The difficulty at this site is that grease and charge sit side by side. An exposed strand offers Val30 and Ile31, with Thr32 and Gln34 further along, and its backbone needs hydrogen-bonding partners. Next to it, a helix contributes acids (Glu40, Glu47, Asp51) and then an aromatic patch, Tyr52 and Phe55. At the far edge, Asp29 and Glu61 are mixed in with the positive Arg28 and Arg59. A binder has to satisfy all of this at once.

The target is the bacterial antitoxin HicB, and the binder is a minibinder of 86 residues. Every structure and every effect on binding described here was calculated; none was measured at the bench.

The target chain reads: MLTYKDYIAKISFDEDENIFHGEIINLRDVITFQGSSVDELKKAFVESVDDYLNFCKTRNEKPDTPLNGFVSLQIPLDTQKKLYNAAKLSGKEFDEWAVDTLQKQAVV
The starting binder reads: MRRRLRLERFRTGLRRLLLRMFEEGGKRYIYLRIRDGDGNTKSRIVLVPANTSELLVDVELNDKSFLFDFDFDSDGNVYVDVYEIR

Here is the predicted structure of the unmutated complex.
């Protein structure tokens, strides 16, 4: 994955077209770019982010970002019940308990 | 996520693509911006007609044409295929 100004792109290779394809993740907008070499791909990525930021500025809109403090997780029902029970036993609201727990596990 | 654009197929030589769906005045619009390998760009704003399940948009840039095929599901998701026609 590539990173620039807090934007994150997932990269795939199109074997049929012999080209790298990139897409910026977790935005409400679709932003994609392509390059026939790593250097071209990275340049296209940087330019795509900068163009997106300028687009938002021109429209007087706050840019969306992949890392915006929110995640949406699909959790098996059995696990979800256990998580809510664990939060209840801790005496914390679920959101507070979940964030605290995730922070303790985030060691990188 | 109730309304989300998703690019499903991208079969073009376009180097960069930006798509945004937005609402204004009770109407839905799609903004698109494309850029080719030579640095030429094109931007369009397209009105999404009411009760539309599919919208085809032909965009010309330089001497090439690109077909955007937007499919709208009942949950408000939008799936997009982009093809180069020539």
């Amino acid at each position: 994955m590539l990173t620039y100004k807090d934007y994150i792109a997932k990269i795939s290779f199109d074997e049929d077209e012999n080209i790298f394809h990139g897409e910026i993740i977790n935005l409400r907008d679709v932003i994609t770019f392509q390059g026939s070499s790593v250097d071209e791909l990275k340049k296209a990525f940087v330019e795509s982010v900068d163009d997106y930021l300028n687009f938002c500025k021109t429209r007087n809109e706050k840019p969306d970002t992949p890392l915006n403090g929110f995640v949406s997780l699909q959790i098996p029902l059995d696990t979800q019940k256990k998580l809510y029970n664990a939060a209840k036993l801790s005496g914390k609201e679920f959101d507070e308990w979940a964030v605290d727990t995730l922070q303790k596990q985030a060691v990188v | 996520m109730r309304r989300r654009l998703r690019l499903e197929r991208f079969r073009t030589g376009l180097r960069r693509l930006l798509l945004r769906m937005f609402e204004e005045g009770g109407k839905r619009y799609i903004y698109l911006r494309i850029r080719d390998g030579d640095g030429n760009t094109k931007s369009r704003i397209v009105l999404v007609p009411a009760n539309t399940s599919e919208l085809l948009v032909d965009v010309e840039l330089n001497d090439k044409s690109f077909l955007f095929d937007f499919d709208f599901d009942s949950d408000g998701n939008v799936y997009v295929d982009v093809y180069e026609i020539r």

In the starting model, the binder's third strand, residues 15 to 22, paired with the target's strand. Arg15 reached Glu40, Arg16 reached Glu47 and Asp51, and Arg20 reached Asp29 and Glu61. Leu5, Leu7, Leu18 and Leu19 covered the greasy surface. This was the first baseline.

Trial 1 was Arg15→Glu/Leu17→His. Predicted affinity fell sharply, and the baseline stood. Binder Arg15 had held a salt bridge to target Glu40, and Glu15 kept only the backbone pairing with Gln34. His17 gained a hydrogen bond to Thr32, which evidently did not compensate. Arg16 also lost its bridge to Asp51. The likeliest reason is charge: an acid had been placed before an acidic helix.

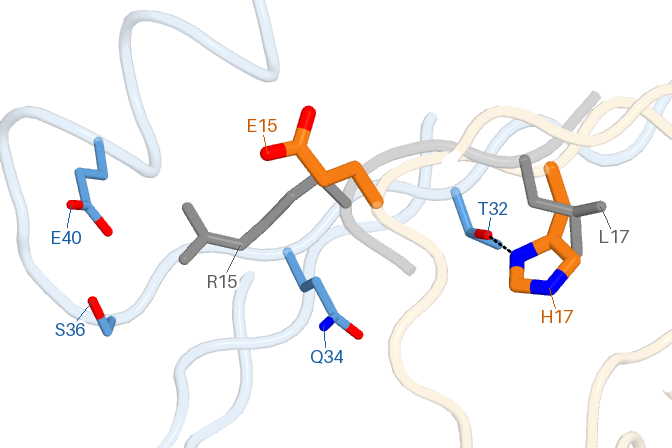
Arg15→Glu/Leu17→His, with the old side chains gray, the new ones orange and target residues Thr32, Gln34 and Glu40 among those in blue. The close-ups each come from a single predicted structure, whose polar contacts are dashed; a bond that most other predictions lack is treated as absent in the text.

Trial 2 took the same baseline and made a single mutation, Arg15→Pro. It ranked worse and was dropped. The backbone pairing with Gln34 survived, but the salt bridge to Glu40 was gone. Elsewhere, binder Arg35 picked up a bridge to Asp51, while Leu14 lost its backbone hydrogen bond to Gln34. Proline carries no charge, so the lost attraction to Glu40 probably mattered.

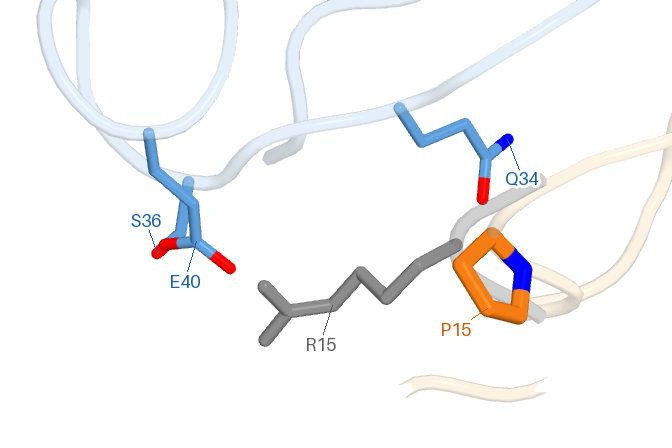
Arg15→Pro, shown with target residues Gln34, Ser36 and Glu40.

Trial 3 tested Arg15→Glu alone. By the model this was less likely to bind, so the baseline did not move. Glu15 again kept its pairing with Gln34, but it now sat near target Glu47, and like charges repel. The drop was smaller than in trial 1, which suggests that Leu17→His had added harm of its own.

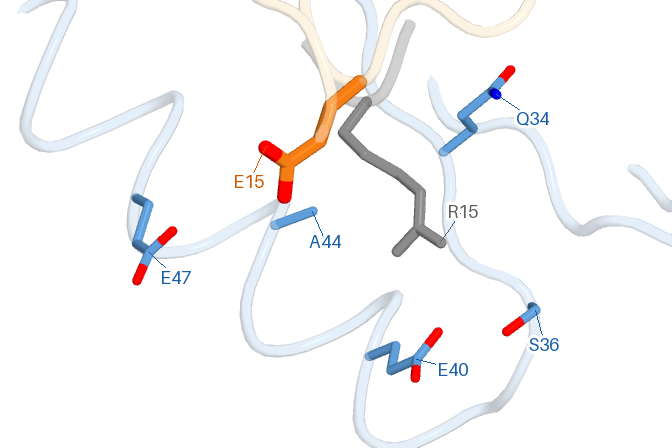
Arg15→Glu on its own, with target residues Gln34, Glu40 and Glu47 among those drawn.

Trial 4 paired Leu19→Ile/Phe22→Leu. The combination was expected to help, and it became the new baseline. Ile19 did what Leu19 had done, pairing with the backbone of Val30 and resting against its side chain. Phe22 had made no steady contact with the target, whereas Leu22 lay against Arg59. That new contact may be part of the gain, but the two mutations were never separated.

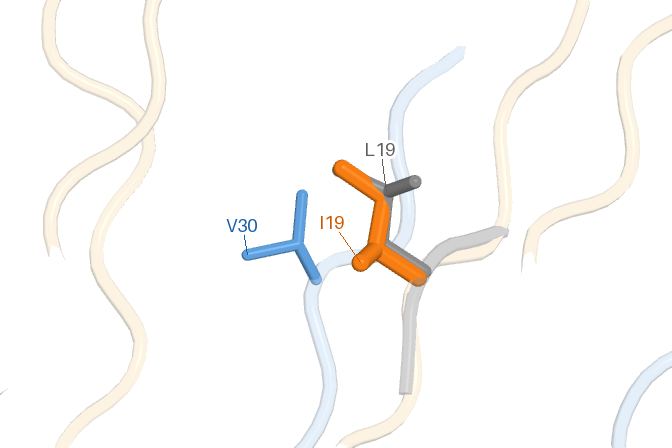
Leu19→Ile beside target residue Val30.

Trial 5 combined Leu7→Lys/Arg20→Ala/Tyr31→Ile. Predicted binding was far weaker, and the baseline held. Leu7 had covered Val30; Lys7 touched nothing steadily. Ala20 still lay near Asp29 and Phe55, but without a charge it could not bridge to Asp29 or Glu61. Ile31 stayed against Phe55, as Tyr31 had. Lost grease at one position and lost charge at another would both fit, though their shares are unknown.

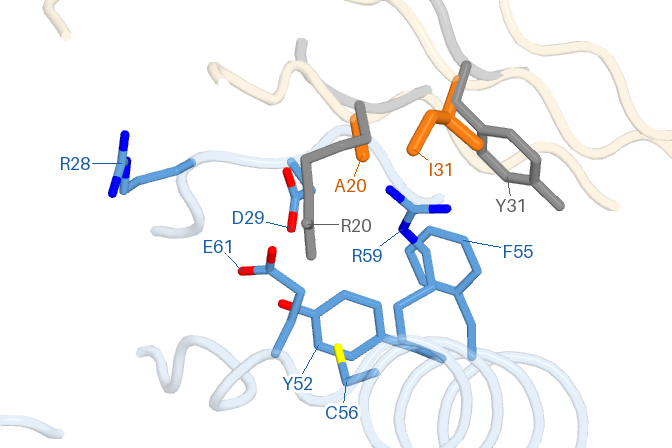
Arg20→Ala/Tyr31→Ile, with target residues Asp29, Phe55 and Glu61 among those drawn.

Trial 6 brought Arg15→His/Leu18→Arg/Arg20→Lys. It ranked far worse, leaving the baseline in place. His15 lost both the pairing with Gln34 and the bridge to Glu40. Leu18 had touched Ile31, Tyr52 and Phe55, and Arg18 kept only Ile31. Lys20, by contrast, preserved both salt bridges of Arg20. The damage therefore seems more likely to lie at 15 and 18, where charge and grease respectively went missing.

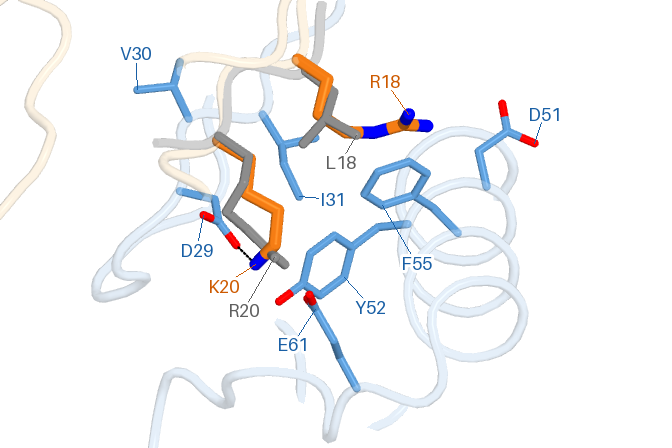
Leu18→Arg/Arg20→Lys, with target residues Asp29, Tyr52, Phe55 and Glu61 among those drawn.

Trial 7 tried Leu5→Phe/Phe10→Met/Leu17→Met. It ranked worse, and the baseline was kept. All three replacements were hydrophobic, and Phe5 still covered Val30. Met10 held on to His21 but exchanged Gln34 for Thr32, while Met17 kept its backbone pairing with Thr32. Meanwhile Arg15, itself unmutated, lost its bridge to Glu40. That loss may have contributed, but the contacts do not say which mutation caused it.

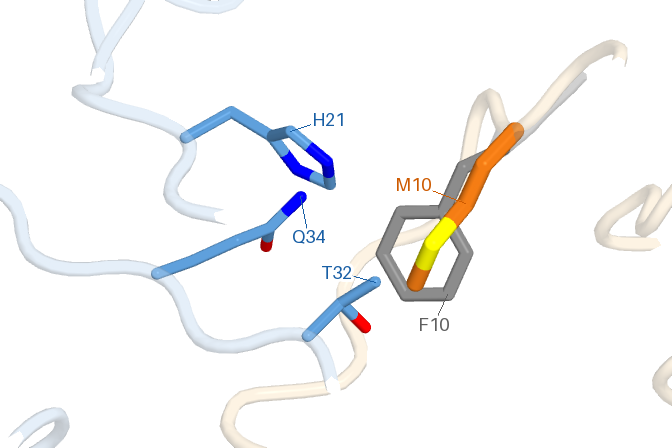
Phe10→Met, with target residues His21, Thr32 and Gln34.

Trial 8 was Leu7→Thr/Ile19→Val. Predicted affinity dropped a long way, so the baseline remained. On paper both positions kept their contacts with Val30, and Val19 kept its backbone pairing. Both new side chains are smaller, however, and threonine is more polar, so the greasy cover over Val30 was probably thinner. Arg15 again lost its bridge to Glu40.

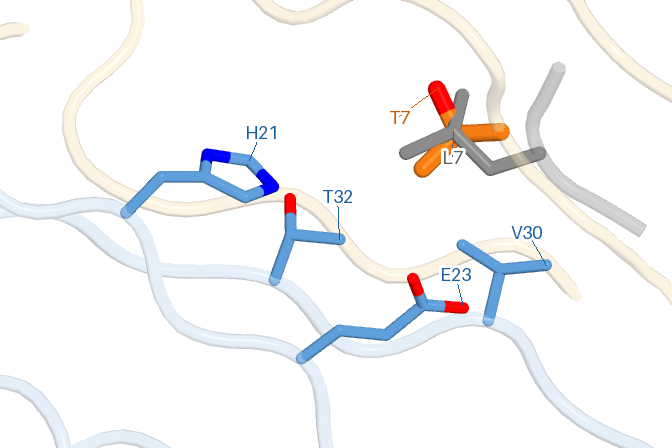
Leu7→Thr, with target residues His21, Glu23, Val30 and Thr32.

Trial 9 made one change, Leu18→Phe. This ranked better and was carried forward as the baseline. Leu18 had already touched Ile31, Tyr52 and Phe55; Phe18 kept all three and added Asp29. A larger, aromatic side chain plausibly suits a patch that is itself aromatic, and with a single mutation the predicted gain belongs to it.

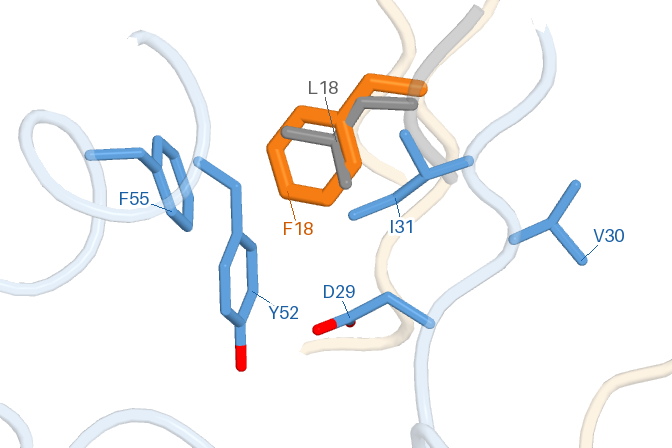
Leu18→Phe, with target residues Asp29, Ile31, Tyr52 and Phe55 among those drawn.

Trial 10 joined Arg3→Trp/Arg20→Lys/Glu84→Gln. The model rated it more likely to bind, and it became the baseline. Trp3 had only slight contact with Arg28, and residue 84 met nothing steadily before or after. Lys20 kept the bridges to Asp29 and Glu61, without the crowding of like charge that Arg20 had shown near Arg28 and Arg59. Easing that repulsion is one possible reason. Some contacts were also lost, including Leu5 against Val30, and the trial alone could not assign credit.

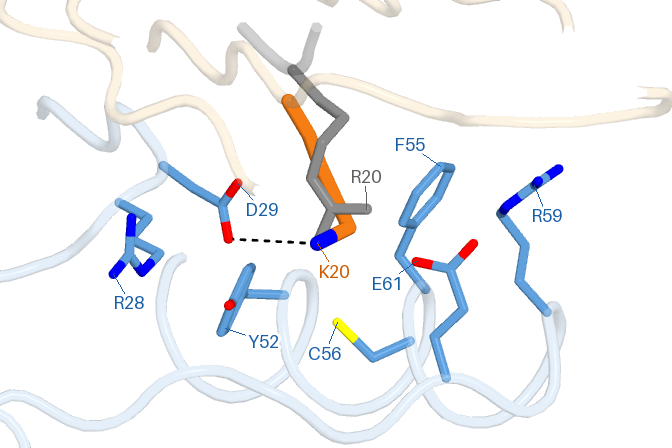
Arg20→Lys, with target residues Arg28, Asp29, Arg59 and Glu61 among those drawn.

Trial 11 put in Leu7→Ile/Arg15→Tyr/Leu22→Glu. It ranked far worse, and the baseline stayed. In that baseline Leu7 covered Val30, Arg15 bridged to Glu40, and Leu22 lay against Phe55 and Arg59. The model could not place the variant with confidence, so its new contacts cannot be read. Tyrosine does lack the positive charge that Glu40 had been meeting, which may be part of the story.

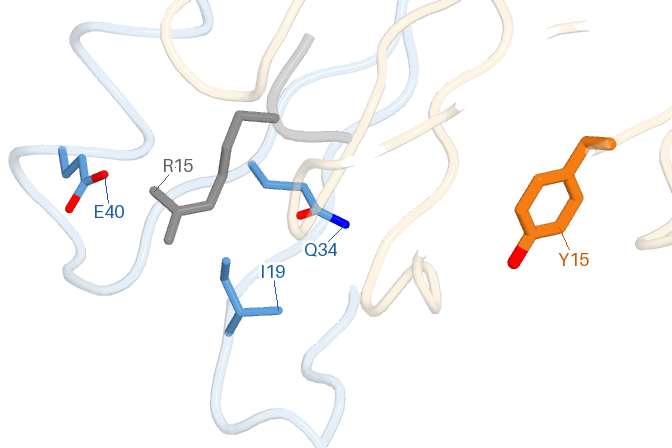
Arg15→Tyr laid onto the earlier design's pose, with target residues Ile19, Gln34 and Glu40.

Trial 12 tested Arg15→His/Phe18→Ile. Predicted binding was weaker, and neither mutation was kept. His15 retained the backbone pairing with Gln34 but not the bridge to Glu40. Phe18 had touched Tyr52 and Phe55; Ile18 held Tyr52, lost Phe55, and reached Ile31 and Asp51 instead. Losing a charge pair and an aromatic contact together would fit the result, but the two were not tested apart.

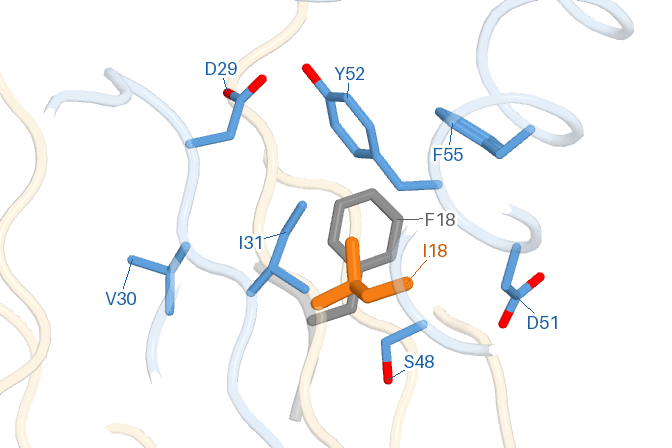
Phe18→Ile, with target residues Ile31, Asp51, Tyr52 and Phe55 among those drawn.

Trial 13 was a lone mutation, Leu5→Tyr. It was expected to hurt badly, and the baseline did not change. Leu5 had paired through its backbone with Arg28. Tyr5 gave up that pairing and lay against Val30 and Thr32, while Trp3 moved onto Arg28 and Val30. Here more side-chain contact came with a worse ranking. Perhaps the bulkier residue disturbed the strand pairing, but the contacts do not settle it.

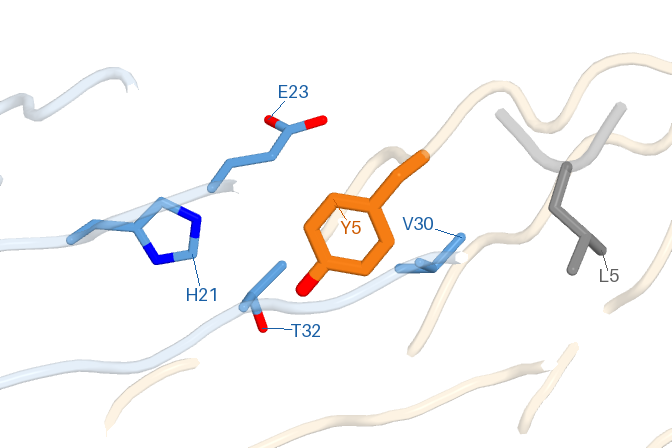
Leu5→Tyr, with the old binder laid onto the new pose and target residues His21, Glu23, Val30 and Thr32.

Trial 14 made Leu14→Gly/Ile19→Leu/Lys20→Arg. The ranking fell far, and the baseline was retained. Leu19 matched the contacts of Ile19 with Val30, and Arg20 kept its bridges to Asp29 and Glu61, though it again sat close to Arg28 and Arg59. The whole binder shifted, and Arg2 lost its contacts with Arg28. Contacts at the mutated positions changed too little to explain so large a drop.

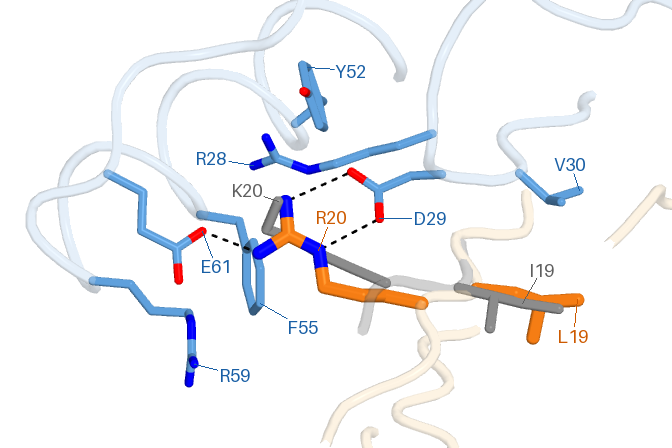
Ile19→Leu/Lys20→Arg, with target residues Asp29, Val30, Arg59 and Glu61 among those drawn.

Trial 15 combined Arg16→Glu/Leu17→Val/Glu24→Lys. Predicted affinity fell heavily, and the baseline stood. Arg16 had bridged to Glu47 and Asp51 and hydrogen-bonded to Ser48; Glu16 lost all of that and faced Asp51 with the same charge. Val17 kept its pairing with Thr32 but no longer touched Val30, and Lys24 made no steady contact. Charge reversal at 16 is the most plausible cause, though not an isolated one.

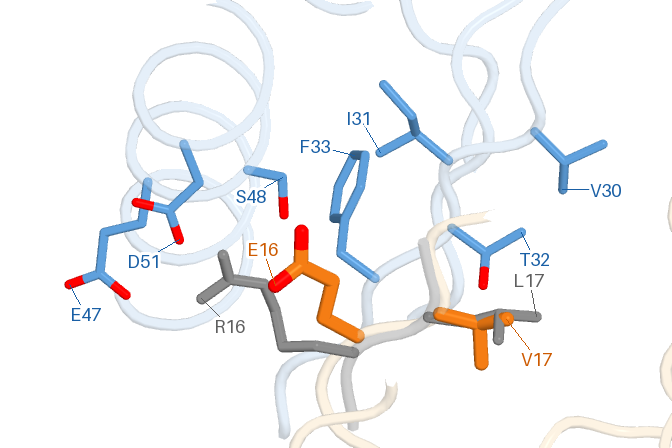
Arg16→Glu/Leu17→Val, with target residues Val30, Thr32, Glu47 and Asp51 among those drawn.

Trial 16 returned to one position with Lys20→Arg. It ranked worse, so lysine stayed. Arg20 kept both salt bridges and its contact with Phe55, but it came close to Arg59, and Arg2 lost its contacts with Arg28. Like charge near Arg59 is a reasonable explanation. This also suggests that Arg20→Lys had contributed to the gain in trial 10, while the parts played by Trp3 and Gln84 remain unknown.

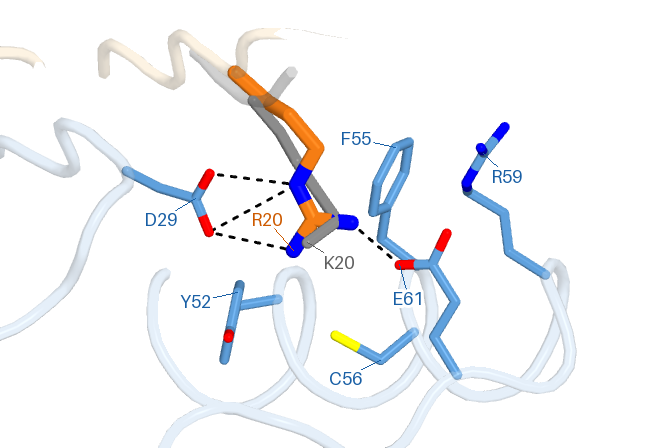
Lys20→Arg, with target residues Asp29, Phe55, Arg59 and Glu61 among those drawn.

The best design overall was therefore the baseline set in trial 10. It carries Arg3→Trp, Leu18→Phe, Leu19→Ile, Arg20→Lys, Phe22→Leu and Glu84→Gln, and it ranked far better than the start.

The final binder reads: MRWRLRLERFRTGLRRLFIKMLEEGGKRYIYLRIRDGDGNTKSRIVLVPANTSELLVDVELNDKSFLFDFDFDSDGNVYVDVYQIR

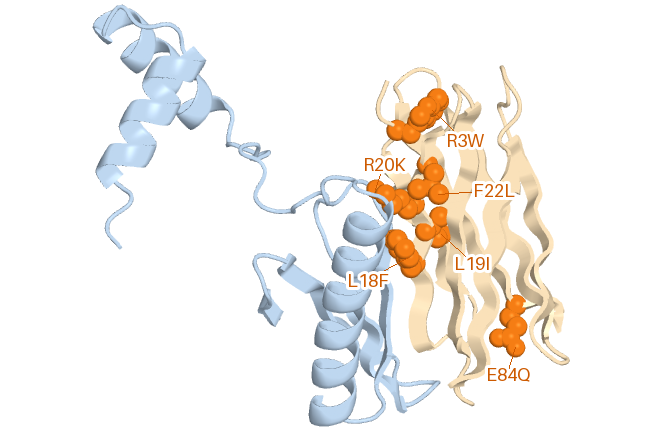
The whole final complex, with the target pale blue, the binder pale orange and the side chains that differ from the start as orange spheres.

So what does this target want from a binder? The predictions favor a strand that pairs with the target's own, with side chains matched to each neighbor. Position 15 wants arginine, facing Glu40: glutamate and proline each ranked worse alone, and histidine and tyrosine appeared only in combinations that fell. Position 16 probably wants a positive charge too, toward Glu47 and Asp51, though its reversal was tested only in company. At 20, lysine is favored over arginine, because it meets Asp29 and Glu61 with less like charge near Arg59.

Position 18 wants a large aromatic against Tyr52 and Phe55; phenylalanine beat leucine directly. Around Val30, leucine at 7 and isoleucine at 19 look best, but the alternatives always came with other mutations. Leucine at 22, beside Phe55 and Arg59, carries the same caution. At 5, leucine is clearly preferred to tyrosine, and at 17 it is preferred to histidine.

What the predictions warn against is acid facing the acidic helix, polar or charged residues over Val30 and the aromatic patch, and extra bulk at position 5. They also warn against counting contacts alone, since several variants kept theirs and still ranked worse.